# Changing a nanobody against a Roadblock/LAMTOR2 domain protein

The target is a Roadblock/LAMTOR2 domain-containing protein from Methanobacteriaceae.

Target sequence: MDKKEINIYLKQLVEGTQSNINGILIIQKNGQIINSVLPDQIDAQKISLFGTILVGSGERACDELNKGKLKQVMVGGDFGKIIFISNGDDEFLGALVPFETNYDDVLIELEIIAALINTLN

Starting nanobody, numbered sequentially along the chain: QVQLVESGGGSVQAGGSLRLSCVASGDTSSIQTVGWFRQAPGKEREGVAALFPLVGITYYADSVKGRFTVSLDNAKNTVYLQMNSLKPEDTALYYCAASTRLSLYSFLGQNIDYWGQGTQVTVSA

In silico complex, binder last:
């Protein structure tokens, strides 16, 4: 699966009736967006900025508190959650979901996407 | 055309173990996800376990985590479900399933391309 096929897969996942994932991003830790599938009103650059800050802060917290390498960050608001997961040293993935979504299932789907990306590289 | 044939079902007392087998035959090259569903009487069919061989990821329903293990023998085109510490609530008709899509949501949302006919598991108190 190449980069165009990954984007098609992400679109199908976000647009599918069975998932509660409203948006997905693949972001390098320098802030560069590799892929994104988002609602039209959502600014991908702002999510990249917030994700870089949250992931960087989480990494420092895990290191300072001896929790090991960062695996995930979740930020919950009244109307939804933003979930980031690490993918190696240089990337993280983000997902936008409704608040009631089963976040364990979202984490598994993000792990599948991450593993697919790493297999193709 | 893929055919899935389950075996290994039966009756067991609570706390016991069973191993289900599912032999796949035909053109299996397009299969991306394999796994197990179950349906208890009067209930909806639910996903139990999945394996995503290309990426090496497994999924388990919360009710079976730590008790069930899914595995694949590529040489035999056989997927297994090892069921330990069985409980009466595990009583159900168990189905082998396969999908050509690589996604947990597609698999659990019943974008299933192939179903087995099912094997009965009965767990008595």
């Amino acid at each position: 699966m190449d980069k165009k096929e990954i984007n098609i897969y992400l679109k199908q996942l976000v647009e599918g009736t069975q998932s509660n994932i409203n948006g997905i991003l693949i972001i390098q830790k320098n802030g560069q967006i590799i892929n994104s599938v988002l609602p039209d009103q959502i600014d991908a650059q702002k999510i990249s900025l917030f994700g870089t800050i949250l992931v960087g802060s989480g990494e420092r917290a895990c290191d300072e508190l001896n929790k090991g390498k960062l695996k995930q960050v979740m930020v919950g608001g009244d109307f939804g959650k933003i979930i980031f997961i690490s993918n190696g040293d240089d990337e993280f993935l983000g997902a936008l979901v409704p608040f009631e979504t089963n976040y364990d299932d979202v984490l598994i789907e993000l792990e599948i996407i991450a593993a697919l990306i790493n297999t193709l590289n | 055309q893929v055919q899935l044939v389950e075996s290994g079902g039966g009756s067991v007392q609570a706390g016991g173990s069973l191993r289900l087998s599912c032999v796949a035959s035909g053109d299996t090259s397009s299969i991306q996800t394999v796994g197990w569903f179950r349906q208890a009487p009067g209930k909806e069919r639910e996903g139990v376990a999945a394996l995503f061989p290309l990426v090496g990821i497994t999924y388990y329903a919360d009710s079976v985590k730590g008790r069930f293990t899914v595995s694949l023998d590529n040489a035999k085109n056989t997927v297994y479900l090892q069921m330990n510490s069985l409980k009466p609530e595990d009583t159900a008709l168990y189905y082998c399933a396969a999908s050509t899509r690589l996604s947990l949501y597609s698999f659990l949302g019943q974008n299933i391309d192939y179903w087995g006919q099912g094997t009965q598991v009965t767990v008595s108190a």

Every structure and outcome here is a computer prediction, and nothing has been measured in a lab.

## Y105→L

Y105→L, in the binder's CDR3 loop, comes out far behind in the prediction. The tyrosine packs against target L13, S19, I21, D105 and E109, and hydrogen-bonds to the backbone of V106 and, through its own backbone, to E109. With leucine, the model cannot settle on a placement for the binder. A shorter, branched side chain probably cannot fill the space of a flat ring. The starting design remains the incumbent, the best design so far and the basis for the next variant.

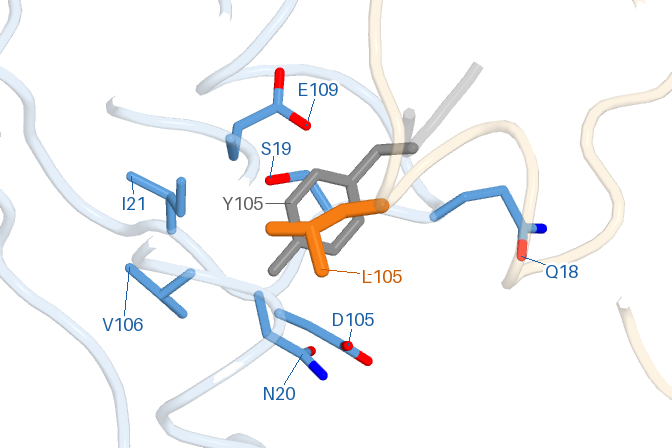
Y105→L near target S19, I21, D105 and E109, with the old side chain in gray, the new one in orange and target residues in blue. Here and below, any dashes link polar atoms that lie close in one sampled model; only those that persist from model to model count as bonds in the text.

## V55→L

The predicted effect of V55→L, in CDR2, is strongly negative. Valine rests on A115 and L116 in a target helix, whereas the leucine variant has no reliable docked structure. Both side chains are hydrophobic, so shape is the likely problem: leucine reaches farther and may hold the loop off the helix. Valine stays.

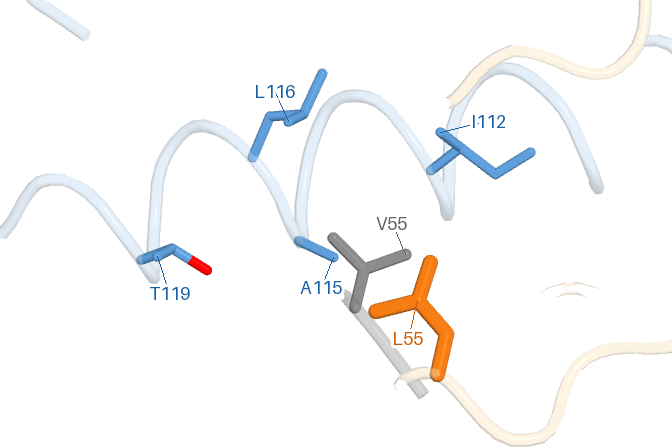
V55→L beside target I112, A115, L116 and T119.

## Y105→Q

With Y105→Q, the design falls far behind the incumbent in the prediction. The tyrosine's contacts, running from target L13 and I21 to D105 and E109, give way to an uncertain binding mode. Glutamine can form hydrogen bonds, but that apparently does not make up for losing the ring's broad packing surface.

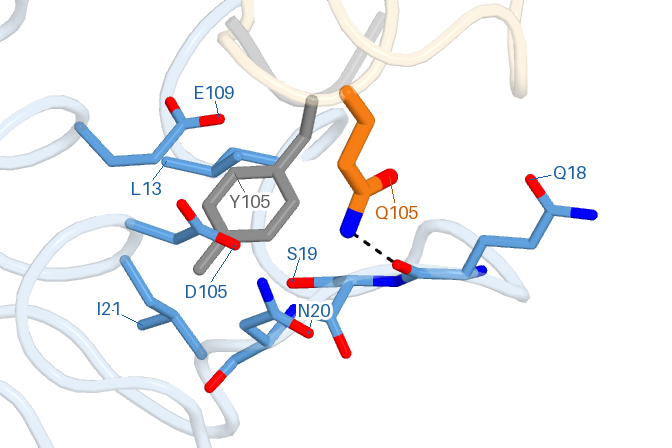
Y105→Q with target L13, S19, I21, D105 and E109.

## Y105→W

Y105→W also has a large negative effect in the prediction. Tryptophan keeps the position aromatic, yet the model finds no dependable arrangement for the complex. Its fused rings may be too wide for the space tyrosine occupies between the target's S19–I21 loop and the helix carrying D105 and E109. The incumbent keeps its tyrosine.

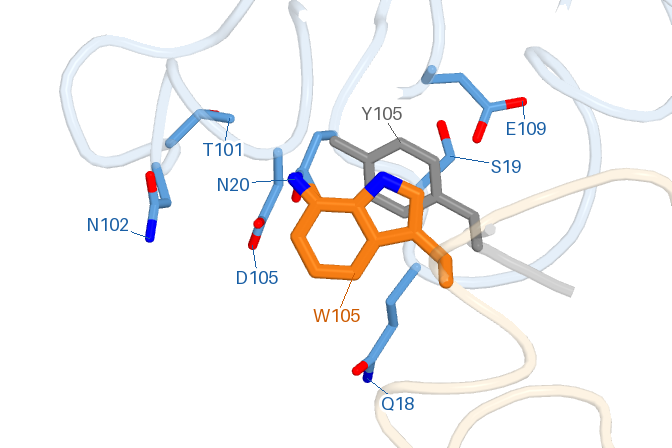
Y105→W among target S19, N20, T101, D105 and E109.

## L54→F

L54→F, in CDR2, comes out about level with the incumbent in the prediction. Leucine only grazes target L116 and T119, while phenylalanine packs against both. The extra contact brings no evident gain, perhaps because it lies at the rim of the interface, so the change is not kept.

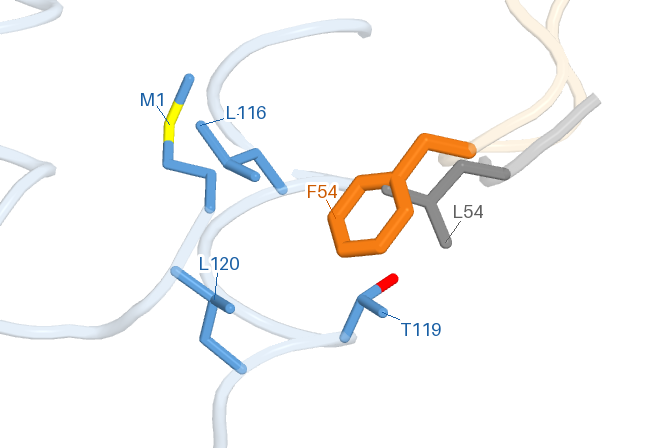
L54→F next to target L116, T119 and L120.

## L104→Q

For L104→Q, in CDR3, the predicted effect is large and negative. Leucine lies against target D105 and I108 while its backbone hydrogen-bonds to E109. Glutamine has the same backbone, but its variant cannot be docked with confidence. Its polar amide probably makes a poor cover for I108, where leucine offers a hydrocarbon surface.

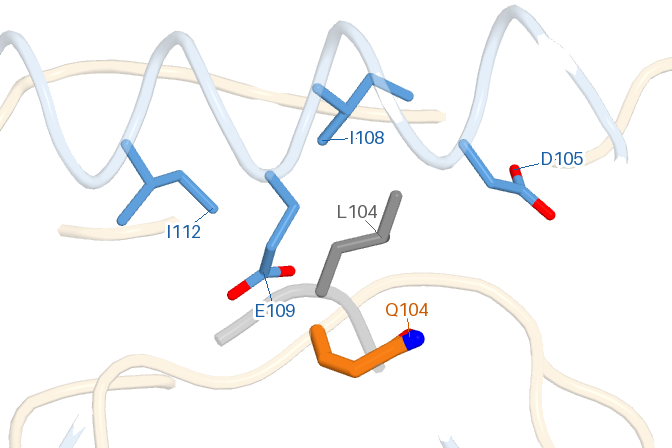
L104→Q against target D105, I108, E109 and I112.

## G109→K

G109→K, in CDR3, comes out ahead in the prediction. Glycine, with no side chain, just brushes target Q18. Lysine packs against Q18 and hydrogen-bonds to its backbone and to N20. A long side chain ending in a hydrogen-bond donor plausibly suits this polar target loop.

Elsewhere, binder Y105 loses its packing on target L13 and its backbone bond to E109. Binder D62, in the framework, is also no longer close to the like-charged target D104, which may contribute to the gain. This variant becomes the incumbent.

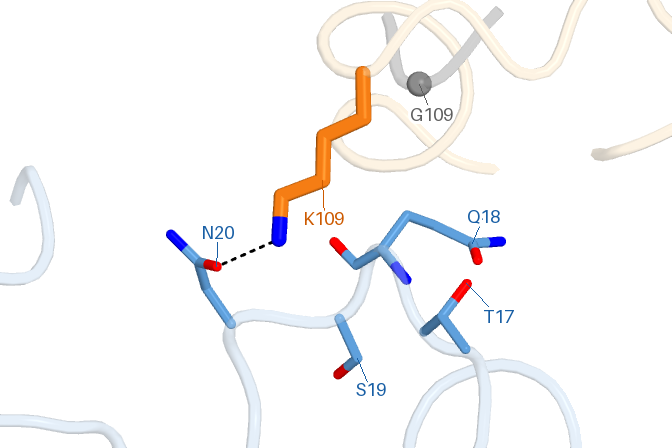
G109→K beside target T17, Q18, S19 and N20.

## R101→F

The predicted effect of R101→F, also in CDR3, is positive. Arginine has no consistent contact with the target, whereas phenylalanine packs against Y9, Q12 and L13 on a target helix. Covering this largely nonpolar patch with an uncharged side chain is the likely benefit.

Binder Y105 now touches target T17 and recovers its backbone bond to E109. Binder K109 lets go of Q18 and gains a hydrogen bond to S19. The new incumbent carries G109→K + R101→F.

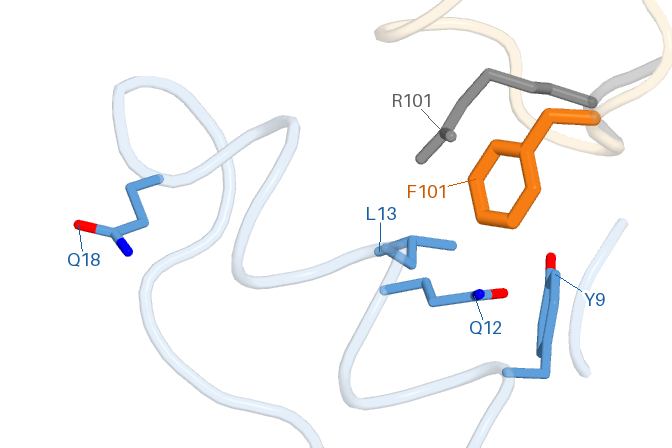
R101→F with target Y9, Q12, L13 and Q18.

## L104→G

L104→G leaves the design far behind in the prediction. Glycine removes the side chain that covers target D105 and I108, and no trustworthy complex emerges. Lost packing is one likely cause. A more flexible backbone may also hold the hydrogen bond to target E109 less well.

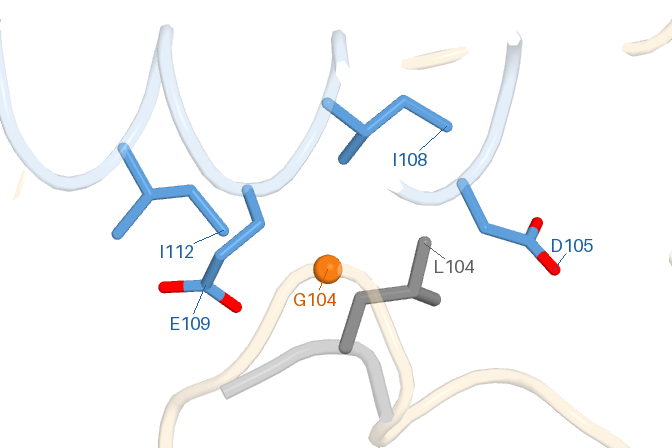
L104→G near target D105, I108, E109 and I112.

## L104→K

The predicted effect of L104→K is roughly neutral. Lysine preserves the packing on target D105 and I108 and the backbone bond to E109, and adds a salt bridge to D105. Its long hydrocarbon stem can probably stand in for leucine in a way that glutamine's shorter one cannot.

Binder Y59 picks up target I108, while binder Y105 trades T17 and N20 for Q18 and S19 and loses its bond to the V106 backbone. The salt bridge yields no net gain amid these shifts, and leucine stays.

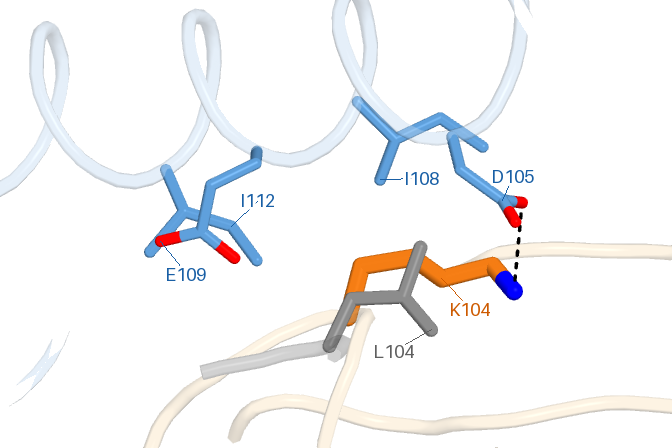
L104→K alongside target D105, I108, E109 and I112.

## S103→K

S103→K, in CDR3, has a strongly negative predicted effect. Serine hydrogen-bonds to target E109. Lysine might be expected to pair with that glutamate, but it bonds to the backbone of target L13 instead.

Binder F101 loses target Y9 and L13, and binder Y105 loses T17. New packing by binder L54 on L116 and binder L102 on Y9 does not compensate. The long side chain seems to disturb its neighbors where serine fits neatly, and the incumbent stands.

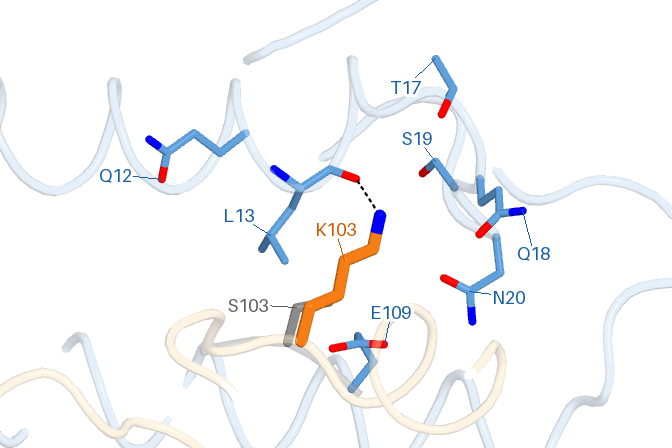
S103→K among target Q12, L13, T17 and E109.

## L104→F

With L104→F, the design finishes about even with the incumbent in the prediction. Phenylalanine keeps the packing on target D105 and I108, extends it to E109 and retains the backbone bond. Binder Y59 and L108 gain contacts with target I108 and D105, respectively. Binder Y105 swaps T17 for S19, and binder K109 loses its bond to S19.

This position appears to need ample nonpolar surface without demanding one shape. The change is not carried forward.

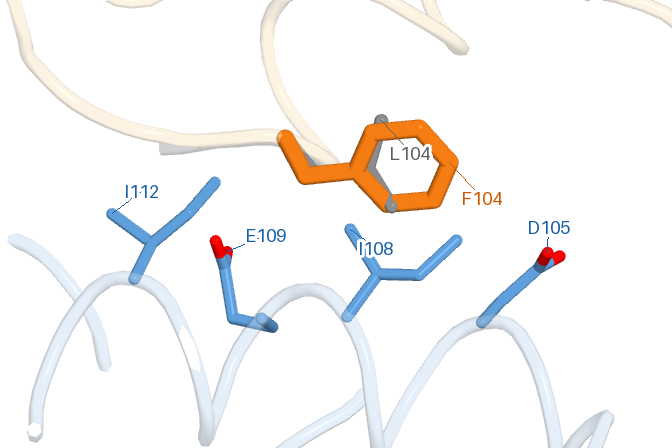
L104→F against target D105, I108, E109 and I112.

## Y105→F

Y105→F comes out ahead of the incumbent in the prediction. Removing the hydroxyl costs the hydrogen bond to the target's V106 backbone. The ring still packs against T17, N20, I21, D105, V106 and E109, and now reaches target T101 too. The binder's backbone bond to E109 persists.

Taken with the leucine, glutamine and tryptophan variants, this suggests that the site selects for a six-membered aromatic ring. The hydroxyl may have cost more to bury than its bond repaid. The incumbent now carries G109→K + R101→F + Y105→F.

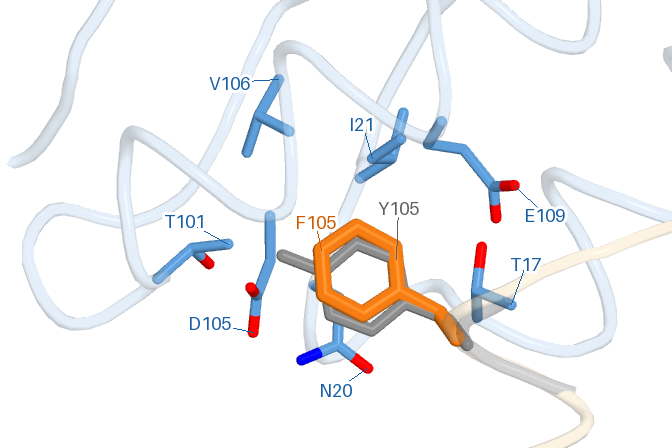
Y105→F surrounded by target T17, N20, I21, T101, D105, V106 and E109.

## S103→F

The prediction puts S103→F far behind. In the incumbent, serine touches target L13 and hydrogen-bonds to E109, but with phenylalanine the binder's position becomes uncertain. The ring cannot make that bond and probably does not fit. As with lysine, the result points to a need for something small and polar.

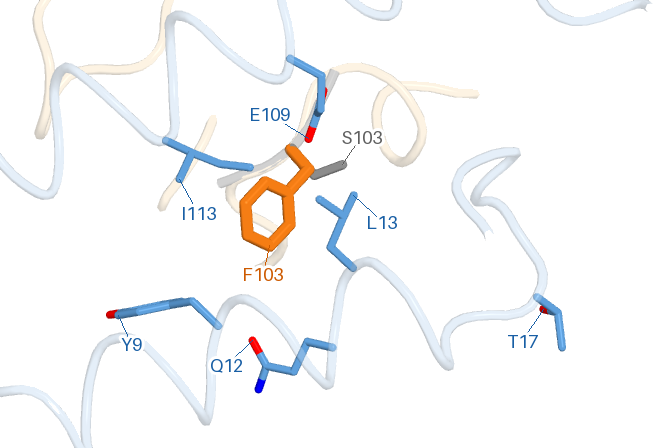
S103→F near target Y9, L13, T17 and E109.

## L54→S

L54→S has essentially no predicted effect. Leucine's faint contact with target L116 disappears, and serine makes no lasting contact of its own, although neighboring binder V55 gains packing on I112. Since both a larger and a smaller residue leave the outcome unchanged, this position seems to contribute little. Leucine is retained.

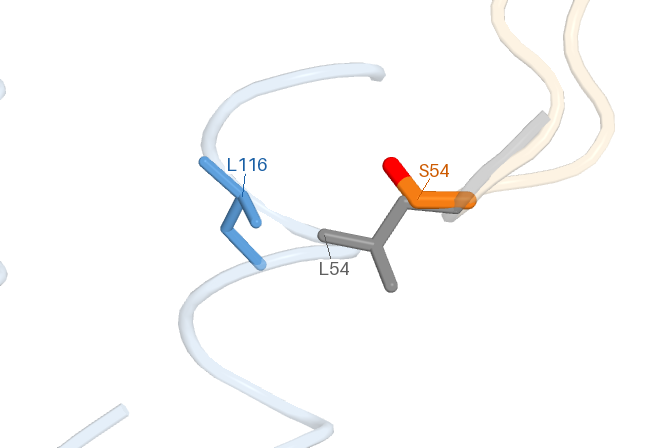
L54→S beside target L116.

## V55→W

For V55→W, the predicted effect is heavily negative. Valine's fit against target A115 and L116 is replaced by a complex the model cannot resolve with confidence. Tryptophan is much bulkier than leucine, which already fares badly here, so the result supports the idea that CDR2 lies too close to the helix to accept a larger group.

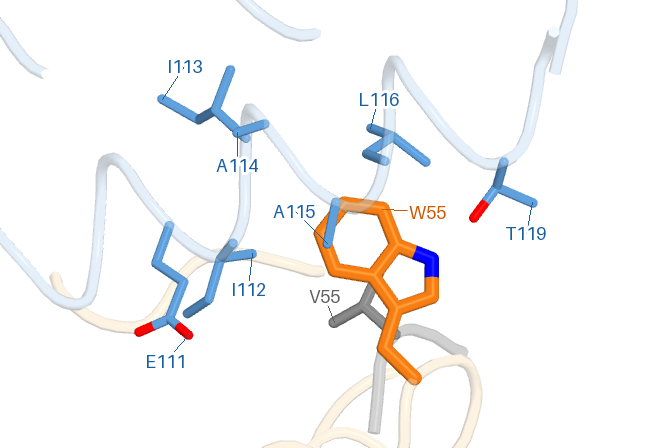
V55→W, with the variant laid onto the earlier design's pose, near target E111, I112, A115 and L116.

## F101→M

F101→M lands about level with the incumbent in the prediction. Methionine packs on target Y9, Q12 and L13, just as phenylalanine does. This patch therefore seems to need a sizeable hydrophobic partner, which need not be aromatic. Phenylalanine stays.

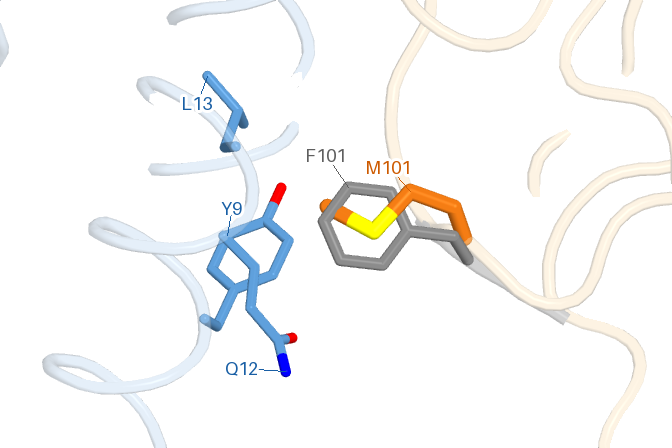
F101→M against target Y9, Q12 and L13.

## L108→D

L108→D, in CDR3, comes out well behind in the prediction, by a large margin. Leucine only skims target D105, and aspartate makes no stable contact. Binder Y59 gains packing on target I108, but binder F105 loses target T101 and its backbone bond to E109, and binder K109 loses its bond to N20.

The small direct contact does not explain so large a loss. Repulsion from target D105 or a change in the shape of CDR3 could be responsible. The change is dropped.

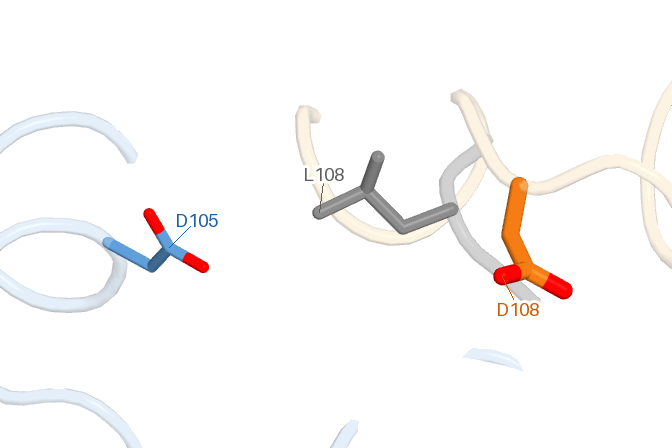
L108→D near target D105.

## The final design

The best design overall carries G109→K + R101→F + Y105→F. It comes out far ahead of the start in the prediction, with a confidently modelled interface.

Final sequence: QVQLVESGGGSVQAGGSLRLSCVASGDTSSIQTVGWFRQAPGKEREGVAALFPLVGITYYADSVKGRFTVSLDNAKNTVYLQMNSLKPEDTALYYCAASTFLSLFSFLKQNIDYWGQGTQVTVSA

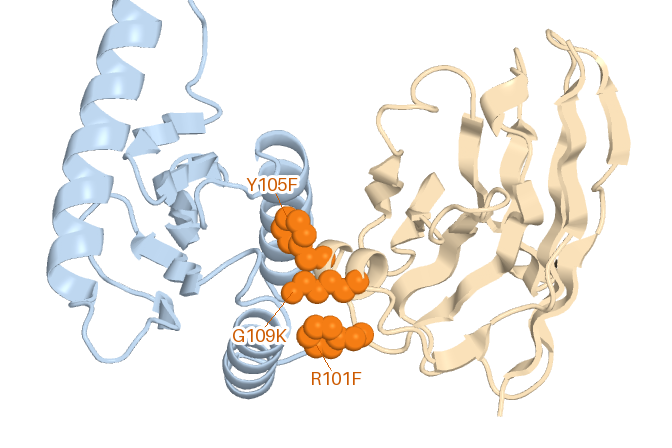
The whole final complex, with the target in pale blue, the binder in pale orange and the side chains that differ from the start as orange spheres.

## What this target wants from a binder

The predictions favor an interface carried mainly by CDR3. Binder position 105 does best with phenylalanine, set between the target's T17–I21 loop and the D105–E109 stretch of helix. Position 104 needs enough hydrocarbon to cover target I108, which leucine, phenylalanine and lysine all supply. Position 103 favors a small serine bonded to target E109. On either side, a hydrophobic residue at 101 covers target Y9, Q12 and L13, and lysine at 109 reaches target S19 and N20.

In CDR2, the predictions favor a compact valine at 55 against target A115 and L116, while position 54 is tolerant. Binder F52, I57 and L102 also pack around target I112, but they were never varied, so their preferences are unknown.

The changes to avoid, on these predictions, are added bulk at binder positions 55 and 103, glycine or glutamine at 104, leucine, glutamine or tryptophan at 105, and aspartate at 108.